# Mutating a Minibinder Against an Anti-Sigma Factor Antagonist

The target was an anti-sigma factor antagonist from Actinomycetes, possibly a single domain of it. Its site comprised an exposed strand edge, the following loop and a neighbouring helical face.

Target sequence: MPVVVIGGEIDTSNDAEISRVIGAQLEPRMPLVVVDLRKVRFLGSAGVRLLLENHLLARSVGTTFIVVADHRVVLRPLEITGLDHIVELHSGFPELVDHSSP

Starting 80-residue binder: PEEVIDENGDIHLIYEFSGSEEARRYDAESRLFFLAQIRLYRRLIAEYAAAGKDPEMLRELQRGFAIFLRYFREFLRANQ

The two are predicted to dock like this:
Amino acid sequence: MPVVVIGGEIDTSNDAEISRVIGAQLEPRMPLVVVDLRKVRFLGSAGVRLLLENHLLARSVGTTFIVVADHRVVLRPLEITGLDHIVELHSGFPELVDHSSP
Amino acid sequence: PEEVIDENGDIHLIYEFSGSEEARRYDAESRLFFLAQIRLYRRLIAEYAAAGKDPEMLRELQRGFAIFLRYFREFLRANQ
């Protein structure tokens, strides 16, 4: 499965490119795409938007979309926007839960 | 991007992005963050309601928006 590992800062200066690289992994209709944000040091409103939009794109093509994050820099924006109730979110990569069971 | 294959054979595509200090200052201001999220949720809910083909996702968006609005109201109370 493809894992997109993002490090650094996600804001309005780079959101289009980040969305493009995630979206490129959705085009082949892979059964699963993982976006690993554990090296992200800042997640702005643009980052929340691009994650939600790519989640919706993945759903439209039948791809499971999973986000990996384990620290407050990422988790707090996801919590206060309610995205943690929409997007499948895991704290670690090797221990991903079987998502075939709703 | 750097490509790394892990022990399970999965391909990791590794990217590093530099942001903008100006953009980060704007996003760090809580009012602008909340306003951006209001616009996002309203747009997506309207699109899904008009399309009518994925009622489950519409309900999830509405639930997320409700959760977000609760945080927003708490923010407003704390910042009078």

The binder paired its second strand with that edge, reached the loop with its first helix, and laid its second and third helices against the helical face. All structures and binding outcomes were computed, and none was measured. Each mutant was made from, and compared with, the best design so far, called the working design.

## R24→K + I67→A

Binder R24, in the first helix, formed a salt bridge with target E9. I67, in the third, packed against target G82 and H85. This mutant was predicted to bind less strongly. Lysine preserved the bridge, but alanine lost G82 and binder F33 lost part of its packing, suggesting that the shortened side chain loosened the helical interface.

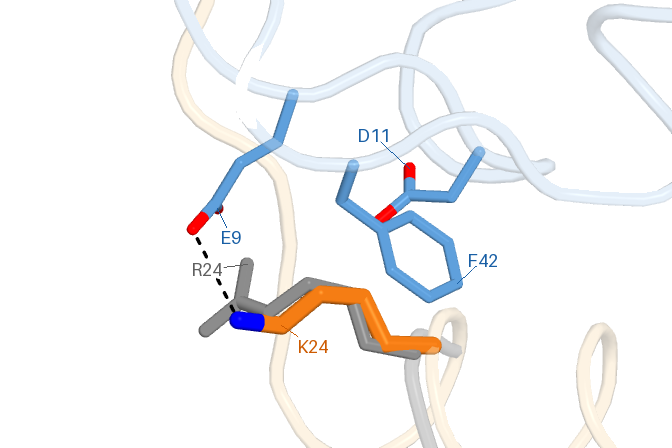
R24→K beside target E9, D11 and F42, with the old side chain gray, the new one orange and target residues blue. In every panel, a dashed line is a polar contact in that particular model; a bond that most other predictions lack is treated as absent in the text.

## S20→E + A28→E + L40→A + D54→Y

Among the binder's loop residues, S20 hydrogen-bonded through its backbone to target D11 and S13, A28 grazed target F42, and D54 paired with target R59. Second-helix L40 packed against target R49 and L52. Given these mutations, the binder was expected to bind far worse. Alanine no longer reached L52 and tyrosine surrendered the salt bridge, losses that apparently outweighed E28's new packing on F42.

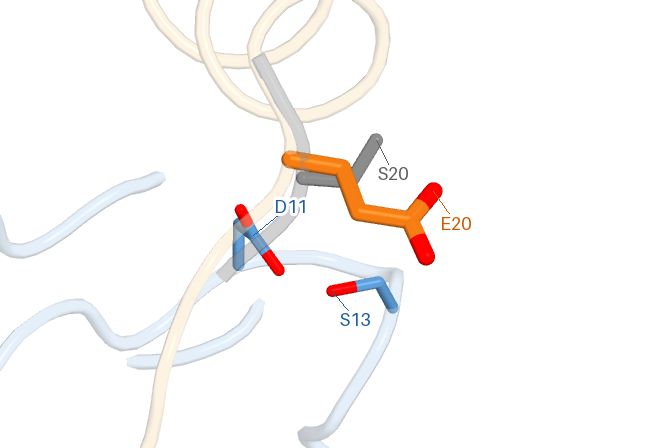
S20→E beside target D11 and S13.

## D27→L + F68→D

Binder loop residue D27 hydrogen-bonded to target S45, and third-helix F68 packed against target T81. Predicted binding came out far weaker, with no reliable placement of the binder. Leucine cannot make aspartate's hydrogen bonds, and burying a carboxylate is costly, so either mutation could have been responsible.

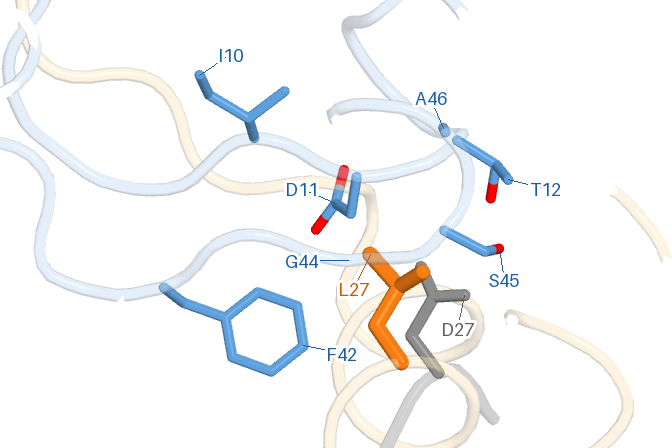
D27→L, with the mutant overlaid on the earlier pose, near target D11, F42, G44 and S45.

## Y15→E + F33→W + L61→T + Y71→N

Binder strand residue Y15 covered target V4, I6 and V21. In the helices, F33 nestled among target V48, P77, I80 and T81, L61 touched target L52, and Y71 hydrogen-bonded to target E79. The prediction was for much poorer binding. The complex could not be modelled with confidence, though replacing three largely hydrophobic side chains with polar ones was a plausible cause.

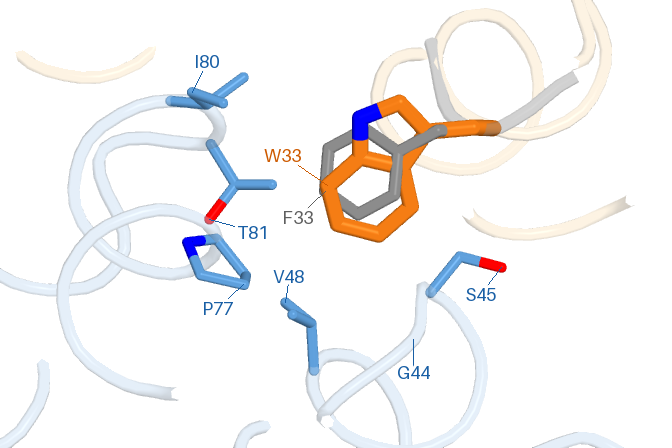
F33→W among target G44, S45, V48, P77, I80 and T81.

## D6→E + D10→K + L13→V + R43→E

On the binder's strands, D6 brushed target F93, D10 hydrogen-bonded to the backbone of target M1, and L13 packed against target Q25. Second-helix R43 paired with target E53. This mutant was predicted to be much the weaker binder. Valine kept the strand pairing but fell short of Q25, and D10's hydrogen bond disappeared. Charge reversal at position 43 removed a salt bridge, probably adding to the cost.

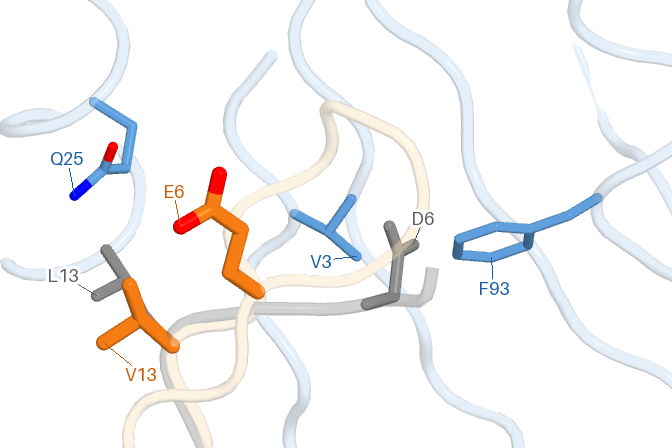
L13→V and D6→E near target V3, Q25 and F93.

## Y15→L + D27→E + Q37→S + F65→L

Binder Y15 covered the target's strand, D27 bonded to target S45, and second-helix Q37 packed against target V48 and T81. Third-helix F65 had no stable contact. The computed verdict was far weaker binding. Glutamate preserved D27's contacts, whereas L15 lost V4 and I6, and S37 scarcely reached the target. The shorter side chains were therefore the likelier culprits.

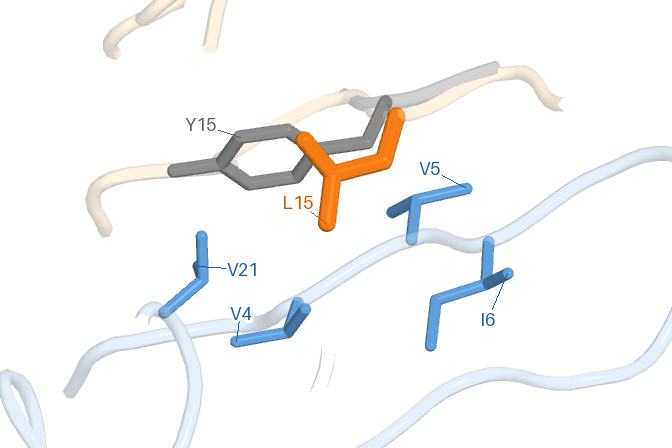
Y15→L beside target V4, V5, I6 and V21.

## A23→V + R24→S + L40→K + L61→T

Binder A23 and R24, in the first helix, lay against target D11, with R24 also bridging to target E9. Binder L40 and L61 both touched target L52. This mutant was predicted to bind far less strongly, and no dependable pose emerged. Serine could not form the bridge, while lysine and threonine presumably made poor partners for the nonpolar L52.

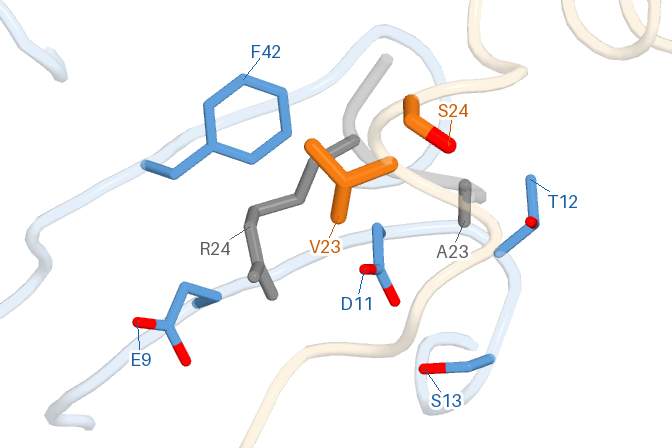
A23→V and R24→S near target E9, D11, T12, S13 and F42.

## Y15→L + E16→Q + F33→Y + Y41→D

On the binder's strand, Y15 covered target V4, I6 and V21, and E16 paired with target R41. In its second helix, F33 filled the pocket around target V48, while Y41 bonded to the backbone of target T81 and touched target I86. With these mutations, the binder was expected to bind much worse. The salt bridge and both Y41 contacts vanished. Y33 retained only S45 and I80, perhaps because its hydroxyl fitted poorly in a mostly nonpolar pocket.

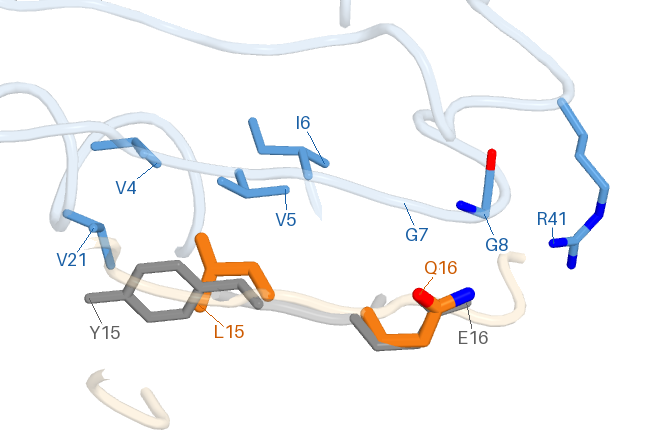
Y15→L and E16→Q near target V4, I6, G7, V21 and R41.

## L13→M + F17→P + F33→L + Y71→N

Binder L13 paired with the backbone of target V3 and V5. F17 paired with target G7 and E9, its ring resting on target I6 and I18. Binder F33 and Y71 both touched target I80. Modelled binding came out far weaker. The strand slipped out of register, with M13 now pairing with V5 and G7. Proline lacks a backbone NH and so may have forced the shift.

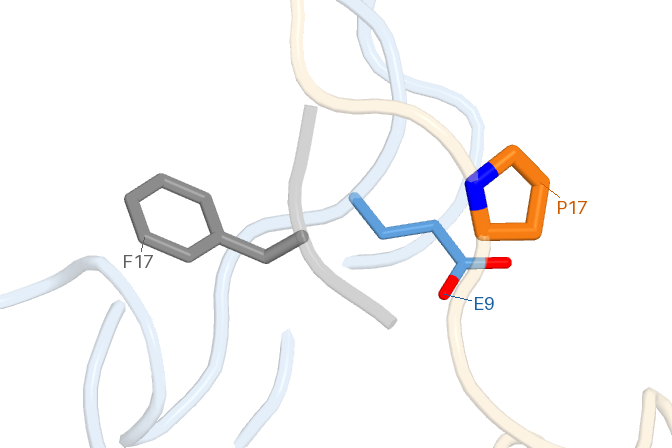
F17→P beside target E9, with the old binder overlaid on the new pose.

## D6→N + F34→K + R63→H + Y71→L

Binder D6, F34 and R63 only grazed target F93, I80 and H85, respectively. Third-helix Y71 bonded to target E79 and packed against target I80. The expected result was a large loss of binding. Leucine kept I80 but lost E79, suggesting value in tyrosine's reach and hydroxyl. Lysine at position 34 may also have disturbed the helical packing.

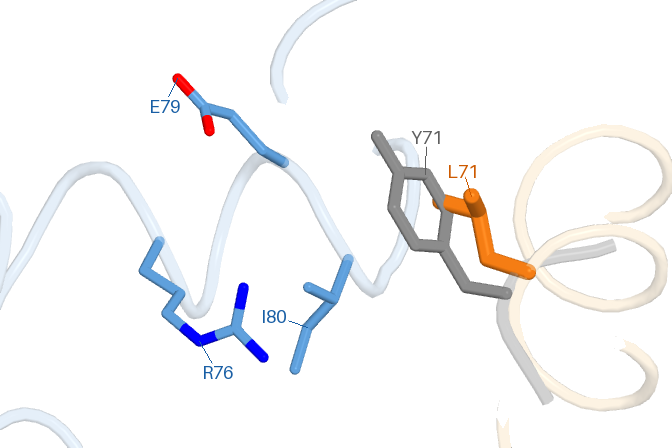
Y71→L near target R76, E79 and I80.

## D10→T + H12→Y + L13→Y + F68→L

Along the binder's strand, D10 bonded to target M1, H12 lay over target V3, V5 and F93, and L13 touched target Q25. Third-helix F68 met target T81. This mutant was predicted to be the stronger binder and became the working design.

Y13 reached target P2 as well as Q25, Y12 covered V3 and F93, and L68 kept T81. T10 gave up the hydrogen bond, but binder I11 gained backbone pairing with M1. Threonine and tyrosine both suit β-strands, so a better-ordered, longer pairing was a plausible explanation, although no single mutation could be credited.

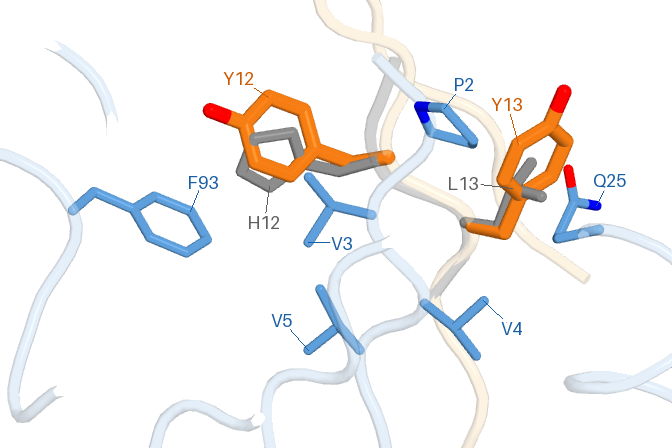
L13→Y and H12→Y beside target P2, V3, V5, Q25 and F93.

## I11→M + E16→K + A23→N + R24→H

Binder I11 paired with the backbone of target M1 and V3, and E16 bridged to target R41. In the first helix, A23 touched target D11, and R24 touched target E9 and F42. The computed verdict was essentially no difference, so the working design stood. M11 lost the M1 pairing, and K16 placed a like charge near R41. New hydrogen bonds from N23 to target T12 and from H24 to E9 may have compensated.

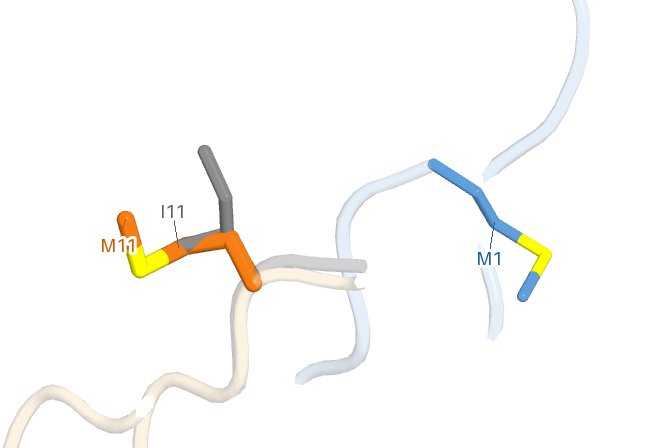
I11→M beside target M1.

## Y13→W + Y15→F + F17→I + R63→Y

Binder Y13 touched target P2 and Q25, Y15 covered target V4 and V21, and F17 rested on target I6, N14, E17 and I18. Third-helix R63 hydrogen-bonded to target H85. This mutant was predicted to bind far less strongly. Backbone pairing survived, but isoleucine lost I6 and E17, tryptophan lost P2, and the H85 bond disappeared. Since W13 and F15 also gained contacts, the size of the drop was not fully explained.

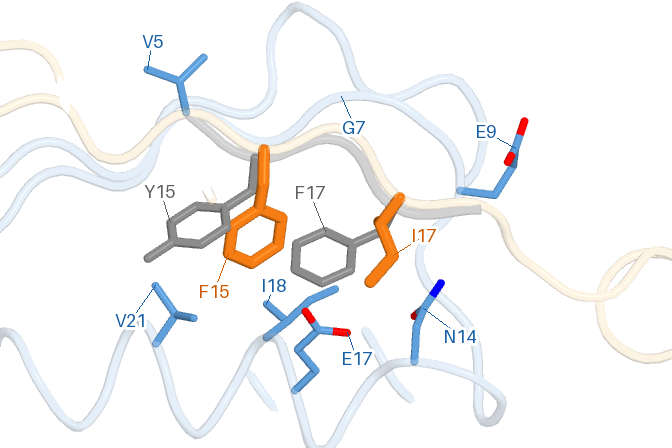
F17→I and Y15→F near target V5, N14, E17, I18 and V21.

## E16→A + S18→N + F33→L + L68→Y

Binder E16 bridged to target R41, loop residue S18 bonded through its backbone to target N14, F33 filled its pocket, and L68 touched target T81. Given these mutations, the binder was expected to bind far worse. N18 kept its bond and Y68 added target I80, but the bridge was lost and L33 touched only target S45. Binder Q37 and R43 also lost contacts, suggesting that the second helix sat poorly without its aromatic anchor.

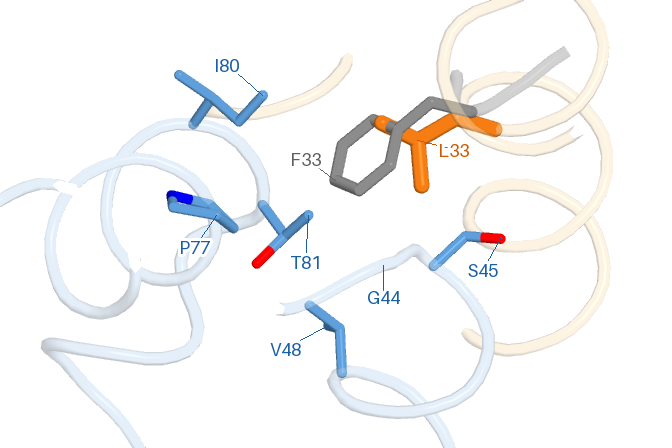
F33→L among target G44, S45, V48, P77, I80 and T81.

## E3→V + D27→E

Binder E3, on the first strand, had no lasting target contact. Loop residue D27 touched target F42 and G44 and bonded to target S45. Predicted binding came out stronger, and this mutant became the working design.

E27 kept only F42, but binder Y26 now made a backbone hydrogen bond with S45, and binder A28 packed against target P77. The longer side chain may have let the loop settle differently, while valine may have stabilized the binder's own sheet. D27→E had also appeared in a much poorer mutant, where its companions could have masked a benefit.

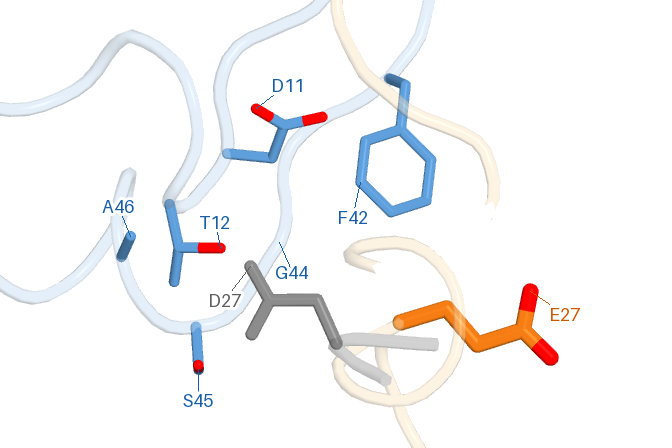
D27→E near target D11, F42, G44 and S45.

## Y12→V + S20→K

Binder Y12 spanned target V3, V5 and F93, and the backbone of S20 bonded to target D11. The prediction was for poorer binding. Lysine kept that bond, but valine reached only V3, and binder I11 lost its pairing with target M1. A broad ring seemed better suited to this hydrophobic patch.

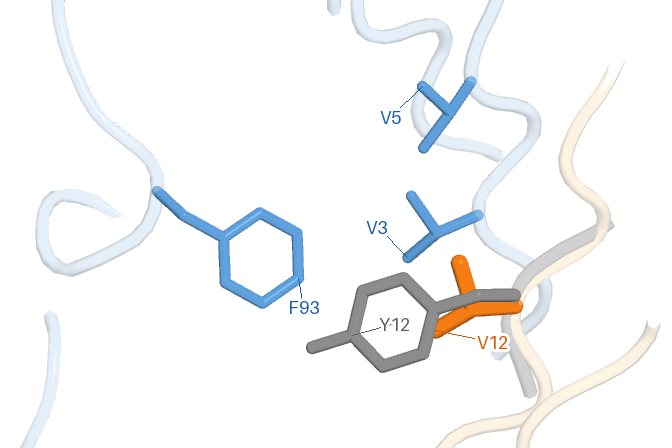
Y12→V beside target V3, V5 and F93.

## Y12→R + Y13→T + E16→N + Y26→A

Binder Y12 covered target V3, V5 and F93, Y13 touched target P2 and Q25, and E16 bridged to target R41. First-helix Y26 lay against target S45. This mutant was predicted to be the weaker binder. Arginine lost F93, threonine kept only backbone pairing, and the R41 and S45 contacts of positions 16 and 26 disappeared. The cost was probably shared among these losses.

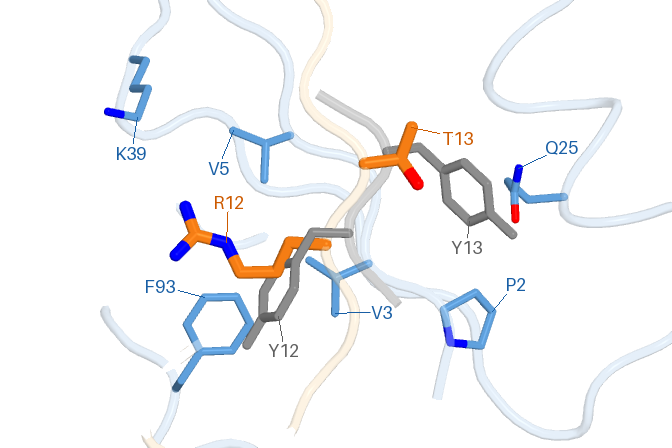
Y13→T and Y12→R near target P2, V3, V5, Q25 and F93.

## I11→K + Y12→F + F17→Y + E29→Q

Binder I11 contributed backbone pairing, Y12 and F17 supplied rings along the target's strand, and loop residue E29 bridged to target R76. The computed verdict was no real change, and the working design was retained. K11 kept the pairing, F12 still covered target V3 and F93, and Y17 reproduced phenylalanine's contacts. Conserving the rings apparently sufficed, despite loss of the R76 bridge and binder Y26's hold on target S45.

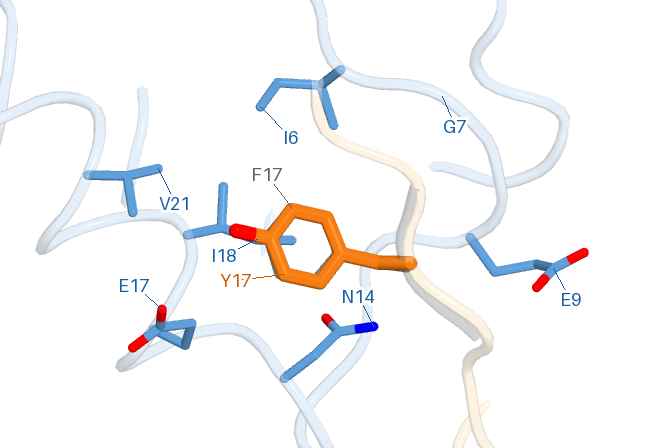
F17→Y near target I6, N14, E17, I18 and V21.

## The final design and what the target favors

The best design carried E3→V + D10→T + H12→Y + L13→Y + D27→E + F68→L. It was predicted to bind far better than the starting design, with a confidently modelled interface.

Final sequence: PEVVIDENGTIYYIYEFSGSEEARRYEAESRLFFLAQIRLYRRLIAEYAAAGKDPEMLRELQRGFAILLRYFREFLRANQ

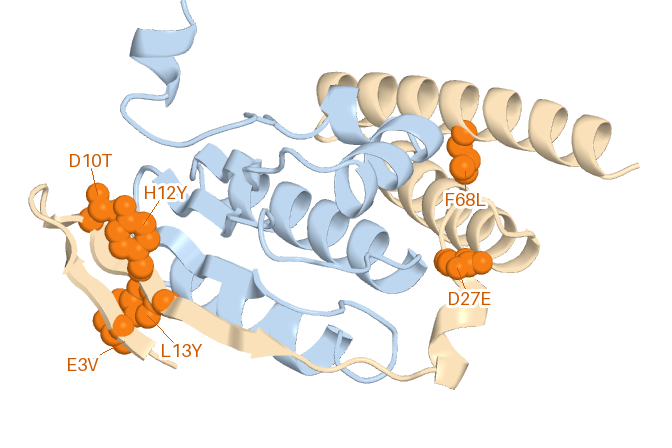
The final complex, with the target pale blue, the binder pale orange and mutated side chains as orange spheres.

Because mutations came in groups, preferences at individual positions remained inferences. The predictions favored an unbroken binder strand from positions 11 to 17, paired with the target from M1 to E9, with aromatic side chains at 12, 13, 15 and 17. Position 11, which worked through its backbone, was more permissive.

On the helical face, they favored binder F33 in the pocket between target V48, P77 and I80, leucines at 40 and 61 against target L52, and hydrophobic bulk at 67 and 68. Binder Q37, Y41 and Y71 combined packing with hydrogen bonds to target S45, T81 and E79, respectively. An acidic residue at binder position 27 accompanied every improvement, and binder R43 and D54 complemented target E53 and R59, while the bridges from binder E16 and E29 seemed more expendable.

The predictions disfavored proline in the paired strand, replacement of F33, and small or charged side chains in place of those making the hydrophobic contacts.